# Antibody variants against excinuclease ABC subunit C

The surface that this antibody covers on excinuclease ABC subunit C, from the PVC group, combines arginine-rich helices, short stretches of strand and a loop of hydrophobic and basic residues. The binder is an Fv with a heavy chain (HC) and a light chain (LC). All structures here are computed models, and all outcomes are predictions drawn from them rather than measurements.

Target sequence, possibly one domain of the protein: MKNGKFFYIYILQSELDASRFYIGLTDDLRRRMRNHNAGRVLHTAKWRPWRLKTYIAFSDRVRAVKFERYLKSASGRAFLKKRL

Starting Fv: VH: QVQLVQSGAEVKKPGASVKVSCKAFGYTFTDHFMHWVRQAPGQGLEWVGWIDADDGNTNYAQKFQGRVTMTRDTSISTAYMELSRLRSDDTAVYYCARGANTNEGLDIWGQGTMVTVSS VL: DIQMTQSPSSVSASVGDRVTIACRASESIDFELNWYQQRPGKAPQLLIYAAYNLQSGVPSRFSGSGSGTDFTLTINSLQPEDFATYYCQQGYTINFTFGGGTKLEIK

Predicted structure:
């Protein structure tokens, strides 16, 4: 079997309101970006368009899931604002 | 504590309209989408639509386009769903359910409102 | 709209058993799959969100797996209160859809 699929934690920033950010997890970053900017995603449709600010590729799915949870916590949001 | 309290059961004739209310307690009403989901007797869950409690924007399942209207009153933290031109197959329990703001789950549900449509 | 297919439609099991329930999406929904439990005569309750995450207060005997189009809910060591109907739901698009449900019955 070929070496692994990557899982992407990504951070979007609204071009309509630069103070707005969205954190997501996907295995197909290009398709998911198209969906966000096409208005197909509930929490991002209102503040389109979105630019990809940061993404982090994980080869380990469990670590990607745990990191997404972290970034959505209070301490993780502070980390995001400072470092990402 | 966080809860959603719905209006009481309704009995309607075909062709009438029904308006169900859903009052929110214990959280900031405007921070969440409110969804409506129905369940006919003995059947599964069917998503009807959502309203953004903040700006009143709505999105309805194609099946209900033109017959459903969702509104809210932020001063009393209450969402409403009105279904018009009722027919017998609209007989169901209608639930309101809060959308989580950090994921796509429906994390708090009302008790349900039975709407019976019979001639 | 994205169609969600659950299987089996019903399953019989005993207290202490391990049960798995499947949900398939008609197109990829990444990780945006939620699971609900509905006990007879009650409103549904969120069990798992985003394929893997247990909702607060949900016992650890429940777990979710999968991504893309194929997802499973696993219940380890069934308890009497677990006999209920289970629904999957996709939140990938602004148009939510539910699976048809799986009724878990006591044997």

Numbering is sequential along each chain and follows no antibody scheme. Binder residues carry the prefix HC or LC, while unprefixed residues belong to the target. Each candidate is made from, and compared with, the parent sequence, meaning the best design up to that point.

## 1. LC F31L and LC Y52T

Together, LC F31L in CDR-L1 and LC Y52T in CDR-L2 are predicted to leave binding about unchanged. LC F31 rests against F7, L25 and R61, whereas leucine reaches only L25. Threonine gives up the tyrosine's packing and hydrogen bond with R61. A new backbone hydrogen bond between LC G66 and R61 may partly compensate. The parent sequence is retained.

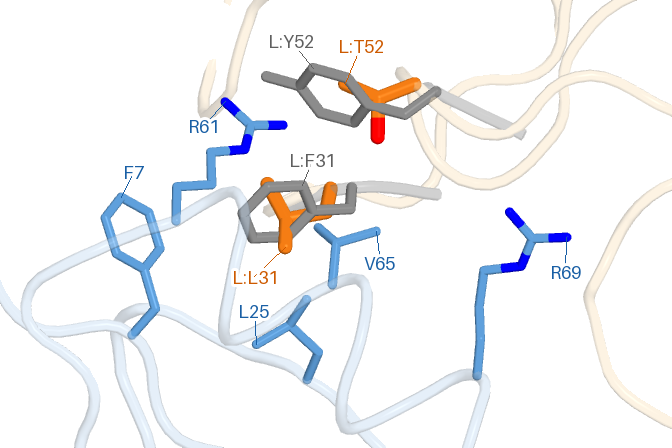
LC F31L and LC Y52T are shown near F7, L25, R61 and V65, with old side chains gray, new ones orange and target residues blue. In every panel, a dashed line is a polar contact in that particular model; only those that persist from model to model count as bonds in the text.

## 2. HC N103S and LC F96L

This candidate pairs HC N103S in CDR-H3 with LC F96L in CDR-L3 and is predicted to diminish binding. In the parent sequence, HC N103 makes a backbone hydrogen bond with H43, and LC F96 lies against L42. Smaller side chains may support this target loop less well, but the modeled complex is too uncertain to confirm that. Neither swap is kept.

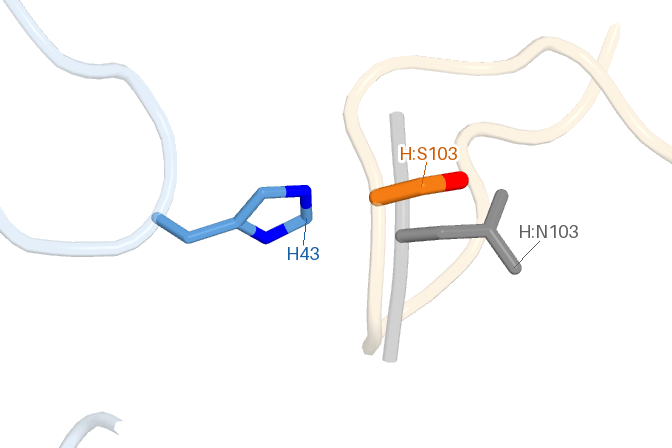
HC N103S is shown beside target H43.

## 3. HC N103H and LC I94F

Combining HC N103H with LC I94F in CDR-L3 is predicted to diminish binding sharply. LC I94 ordinarily pairs its backbone with that of R40 and nestles against R40, V41 and L42. The candidate cannot be placed reliably, so crowding of this loop by the new rings is only a possible explanation. Both swaps are discarded.

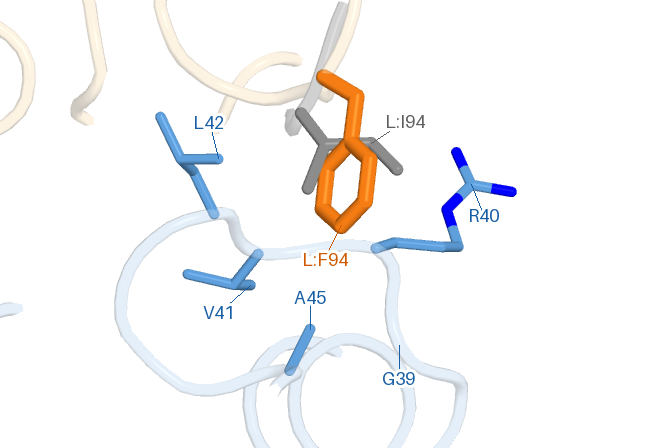
LC I94F appears with target G39, R40, V41, L42 and A45.

## 4. HC D54F and LC Y52W

HC D54F in CDR-H2, made alongside LC Y52W, is predicted to diminish binding. Phenylalanine removes the aspartate's salt bridge with K46 and finds no lasting partner. Tryptophan lies against R61 and V65 but lacks the tyrosine's hydrogen bond to R61, and LC F31 shifts from R61 to T26. Either polar loss could contribute, and the parent sequence stands.

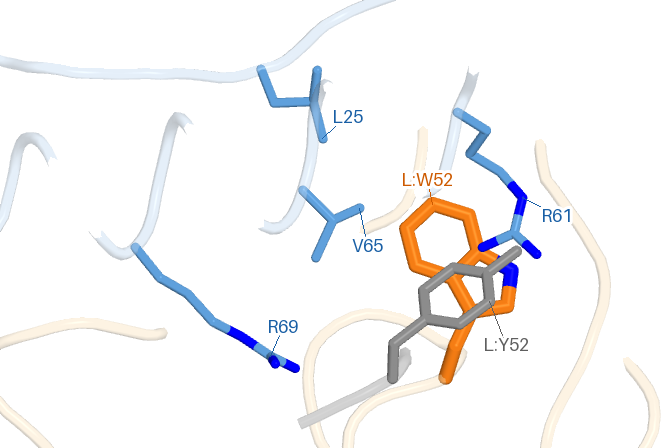
LC Y52W is drawn with target L25, R61, V65 and R69.

## 5. HC F33V and LC Y52K

With HC F33V in CDR-H1 and LC Y52K, predicted binding is greatly diminished. No dependable arrangement of the complex emerges, leaving only the old contacts as a guide. Valine probably cannot cover L42 and H43 as the HC F33 ring does, and lysine would bring positive charge close to R61. Neither is carried forward.

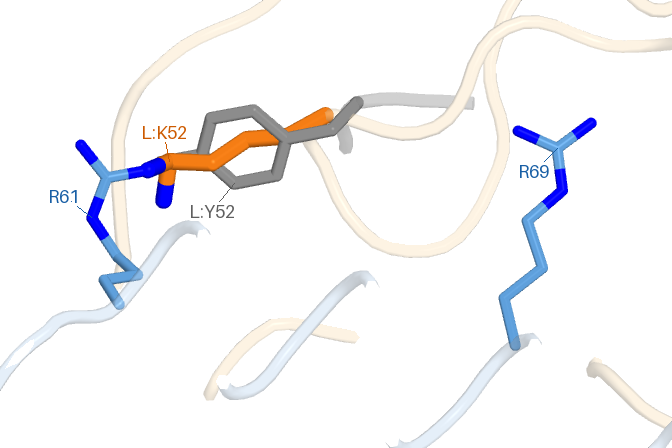
LC Y52K is shown with target R61 and R69.

## 6. HC N101T and LC I94K

HC N101T in CDR-H3 and LC I94K are jointly predicted to boost binding. Threonine, like the asparagine before it, only grazes H43. Lysine loses contact with V41 but preserves the backbone pairing with R40, lies along R40 and L42, and adds a hydrogen bond to the G39 backbone. Its long aliphatic stem plausibly stands in for isoleucine while offering a polar tip, although the swaps are not tested separately here. Both enter the parent sequence.

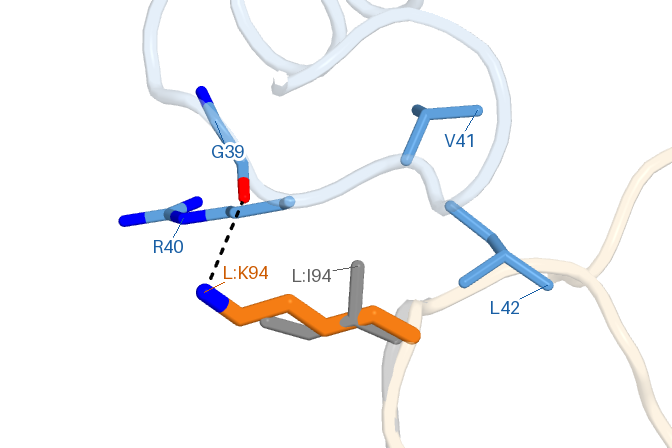
LC I94K appears beside target G39, R40, V41 and L42.

## 7. HC E104A and LC Y92R

Introducing HC E104A in CDR-H3 and LC Y92R in CDR-L3 is predicted to diminish binding severely. Beforehand, HC E104 leans on H43, while LC Y92 hydrogen-bonds to R31 and N35 and meets R32 through packing and a backbone hydrogen bond. The new contacts cannot be modeled with confidence. Arginine may be repelled by this basic helix, and alanine may leave H43 less covered. The pair is dropped.

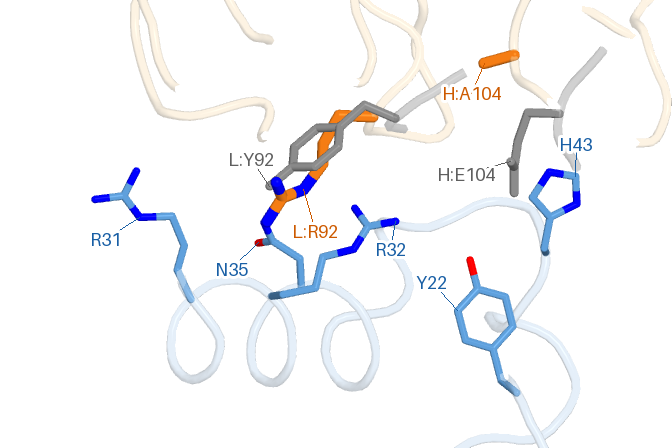
LC Y92R and HC E104A are drawn with target Y22, R31, R32, N35 and H43.

## 8. LC Y92W

On its own, LC Y92W is predicted to diminish binding. Tryptophan covers R31, R32 and N35 but makes none of the tyrosine's hydrogen bonds. Nearby, LC E32 gains a salt bridge with R32, but LC D30 loses its bridge with R31, and LC F31 and LC Y52 lose contacts with R61. Aromatic bulk thus seems insufficient at this position, and the tyrosine stays.

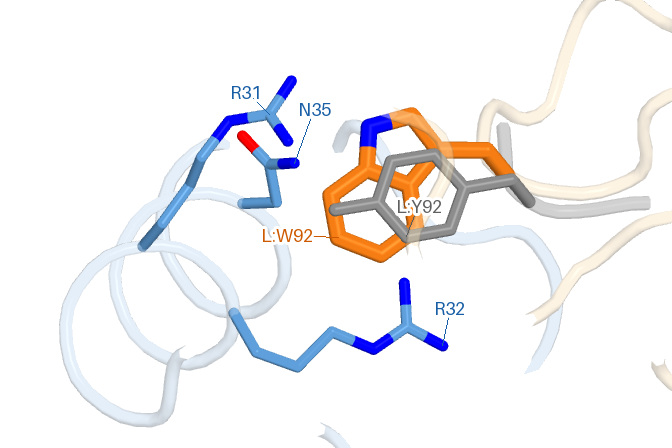
LC Y92W is shown against target R31, R32 and N35.

## 9. HC D55R and HC N103V

The swaps HC D55R in CDR-H2 and HC N103V are predicted to diminish binding greatly. The first puts a like charge where K46 had a salt-bridge partner. The second introduces a branched side chain that might distort the backbone hydrogen bond with H43. Without a trustworthy model of the complex, both explanations remain inferences. The parent sequence is unchanged.

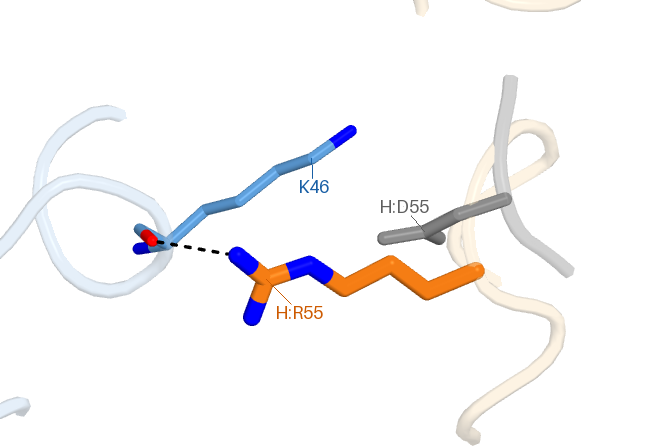
HC D55R appears with target K46.

## 10. HC D54L and HC E104L

Predicted binding diminishes when HC D54L accompanies HC E104L. HC L54 merely brushes K46, where aspartate formed a salt bridge. HC L104 extends its position's packing from H43 to L42, but neighboring HC N103 loses its backbone hydrogen bond with H43. The added hydrophobic contact apparently fails to offset the polar losses, and neither swap is retained.

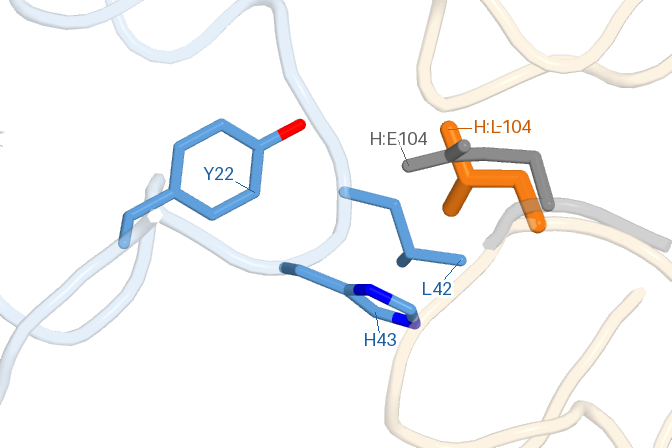
HC E104L is drawn with target Y22, L42 and H43.

## 11. HC N57R

A single swap in CDR-H2, HC N57R, is predicted to boost binding. Asparagine has no persistent target contact, whereas arginine reaches far enough to lie against K46. Contact between their aliphatic stems may help. However, both are positively charged and HC D52 loses its salt bridge with K46, so the contacts do not fully explain the result. The arginine joins the parent sequence.

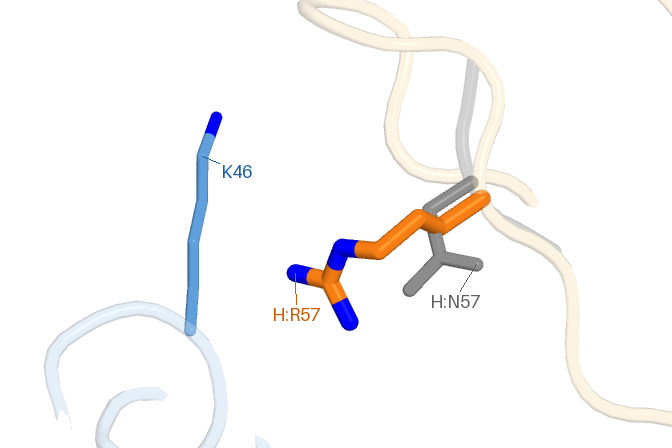
HC N57R is shown beside target K46.

## 12. HC E104Y and LC T93Y

This candidate carries HC E104Y and, in CDR-L3, LC T93Y, which together are predicted to boost binding. In the current parent sequence, both old residues only skim the target. HC Y104 spreads over V41, L42 and H43 and hydrogen-bonds to Y22, while LC Y93 lies against R40 and hydrogen-bonds to R31. The salt bridge to R31 passes from LC D30 to LC E27. Each tyrosine seems to fill underused space with a ring and a hydroxyl, though neither can be credited alone. Both are carried forward.

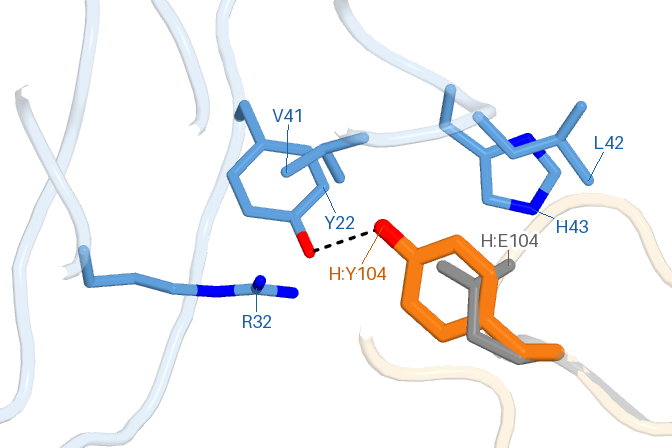
HC E104Y appears among target Y22, R32, V41, L42 and H43.

## 13. HC T101N and LC Y92F

The reversion HC T101N, combined with LC Y92F, is predicted to diminish binding sharply. Phenylalanine maintains the contacts with R31 and R32 but has no hydroxyl to bond with N35. CDR-H3 also rearranges: HC N101 and HC T102 gain backbone hydrogen bonds with H43 as HC A100 loses its own, and the bonds from HC T102 to K72 and HC Y104 to Y22 disappear. Either swap could be responsible, and both are set aside.

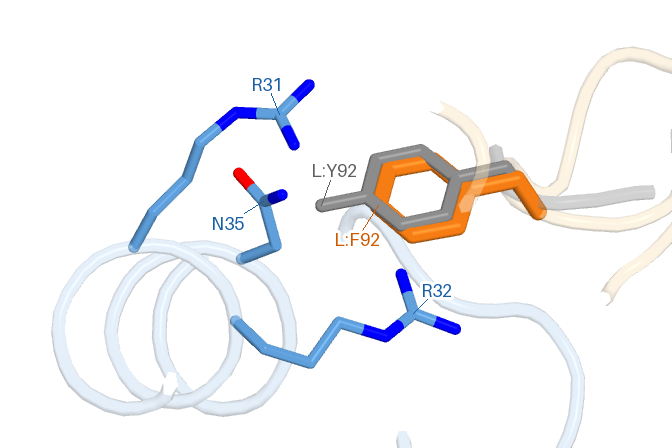
LC Y92F is drawn with target R31, R32 and N35.

## 14. HC A100Q and HC D107E

Within CDR-H3, HC A100Q and HC D107E together are predicted to boost binding. Glutamine keeps the alanine's backbone hydrogen bond with H43, and neither acid at HC 107 steadily engages the target. Any benefit is probably indirect, perhaps through loop shape, since HC T101 gains a backbone hydrogen bond with H43 and HC N103 a hydrogen bond to K72. Against this, LC E32 approaches the like-charged E68, and LC S28 loses its backbone bond with R31. Both swaps are adopted.

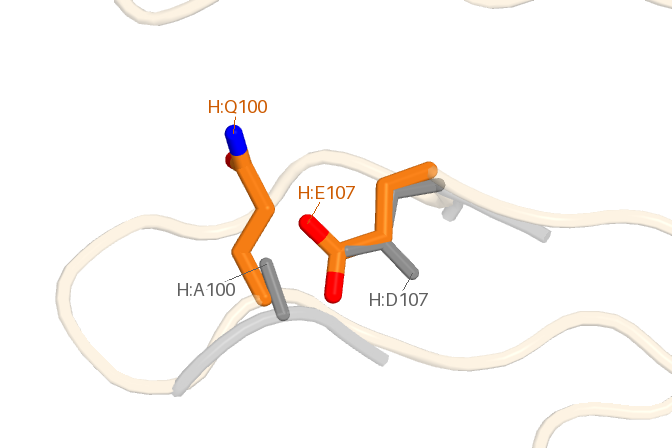
HC A100Q and HC D107E are shown with no target residue close enough to draw.

## 15. HC F33V and LC D30E

Pairing HC F33V with LC D30E in CDR-L1 is predicted to diminish binding severely. Valine loses H43 and scarcely reaches L42, while HC Y104 releases V41 and HC N103 loses its bond to K72. Glutamate keeps the contacts with T26 and adds packing on R32, but forfeits the hydrogen bond to the D27 backbone while remaining near that residue's negative charge. Candidate 5 shares HC F33V and a similar outcome, which implicates the missing ring without isolating it. The parent sequence is kept.

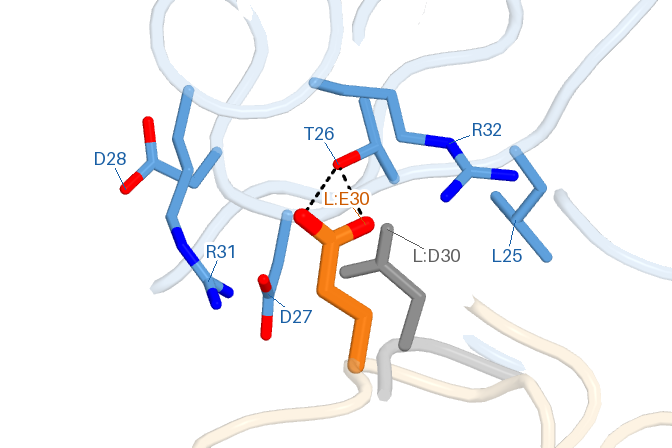
LC D30E appears with target T26, D27, R31 and R32.

## The resulting design

Candidate 14 ranks best overall and is predicted to bind far better than the starting Fv. It carries HC N57R, HC A100Q, HC N101T, HC E104Y, HC D107E, LC T93Y and LC I94K, and its interface is modeled with confidence.

Final Fv: VH: QVQLVQSGAEVKKPGASVKVSCKAFGYTFTDHFMHWVRQAPGQGLEWVGWIDADDGRTNYAQKFQGRVTMTRDTSISTAYMELSRLRSDDTAVYYCARGQTTNYGLEIWGQGTMVTVSS VL: DIQMTQSPSSVSASVGDRVTIACRASESIDFELNWYQQRPGKAPQLLIYAAYNLQSGVPSRFSGSGSGTDFTLTINSLQPEDFATYYCQQGYYKNFTFGGGTKLEIK

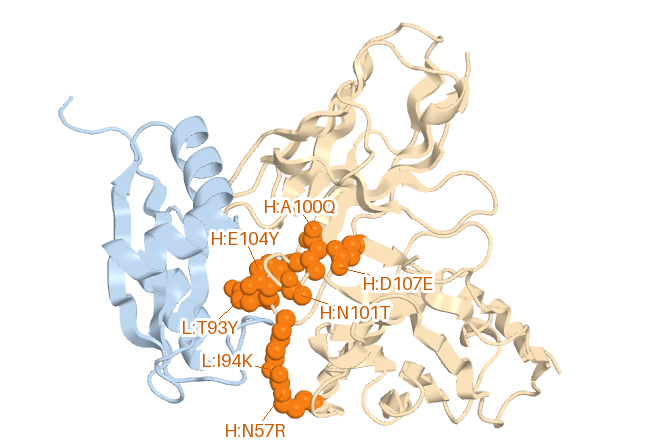
The whole final complex is shown with the target pale blue, the binder pale orange and side chains that differ from the start as orange spheres.

## What the predictions favor

Around L42 and H43, the predictions favor aromatic cover from HC F33, HC W50, HC Y104 and LC F96, supported by backbone hydrogen bonds between CDR-H3 and H43. On the same target loop, they favor a ring against R40 at LC 93 and a long, polar-tipped side chain at LC 94. Near K46, the preferred combination is aspartate at HC 54 and HC 55 with arginine at HC 57.

Against the helices, LC 92 appears to need tyrosine, whose ring meets R32 while its hydroxyl reaches N35. LC 31 and LC 52 seem more forgiving, as they tolerate leucine and threonine together.

Since most swaps come in pairs, the cautions are provisional. The predictions weigh against shrinking HC F33, replacing HC N103, removing the aspartates near K46, placing a bulky ring at LC 94, and adding positive charge at LC 52 or LC 92, where the target presents its own arginines.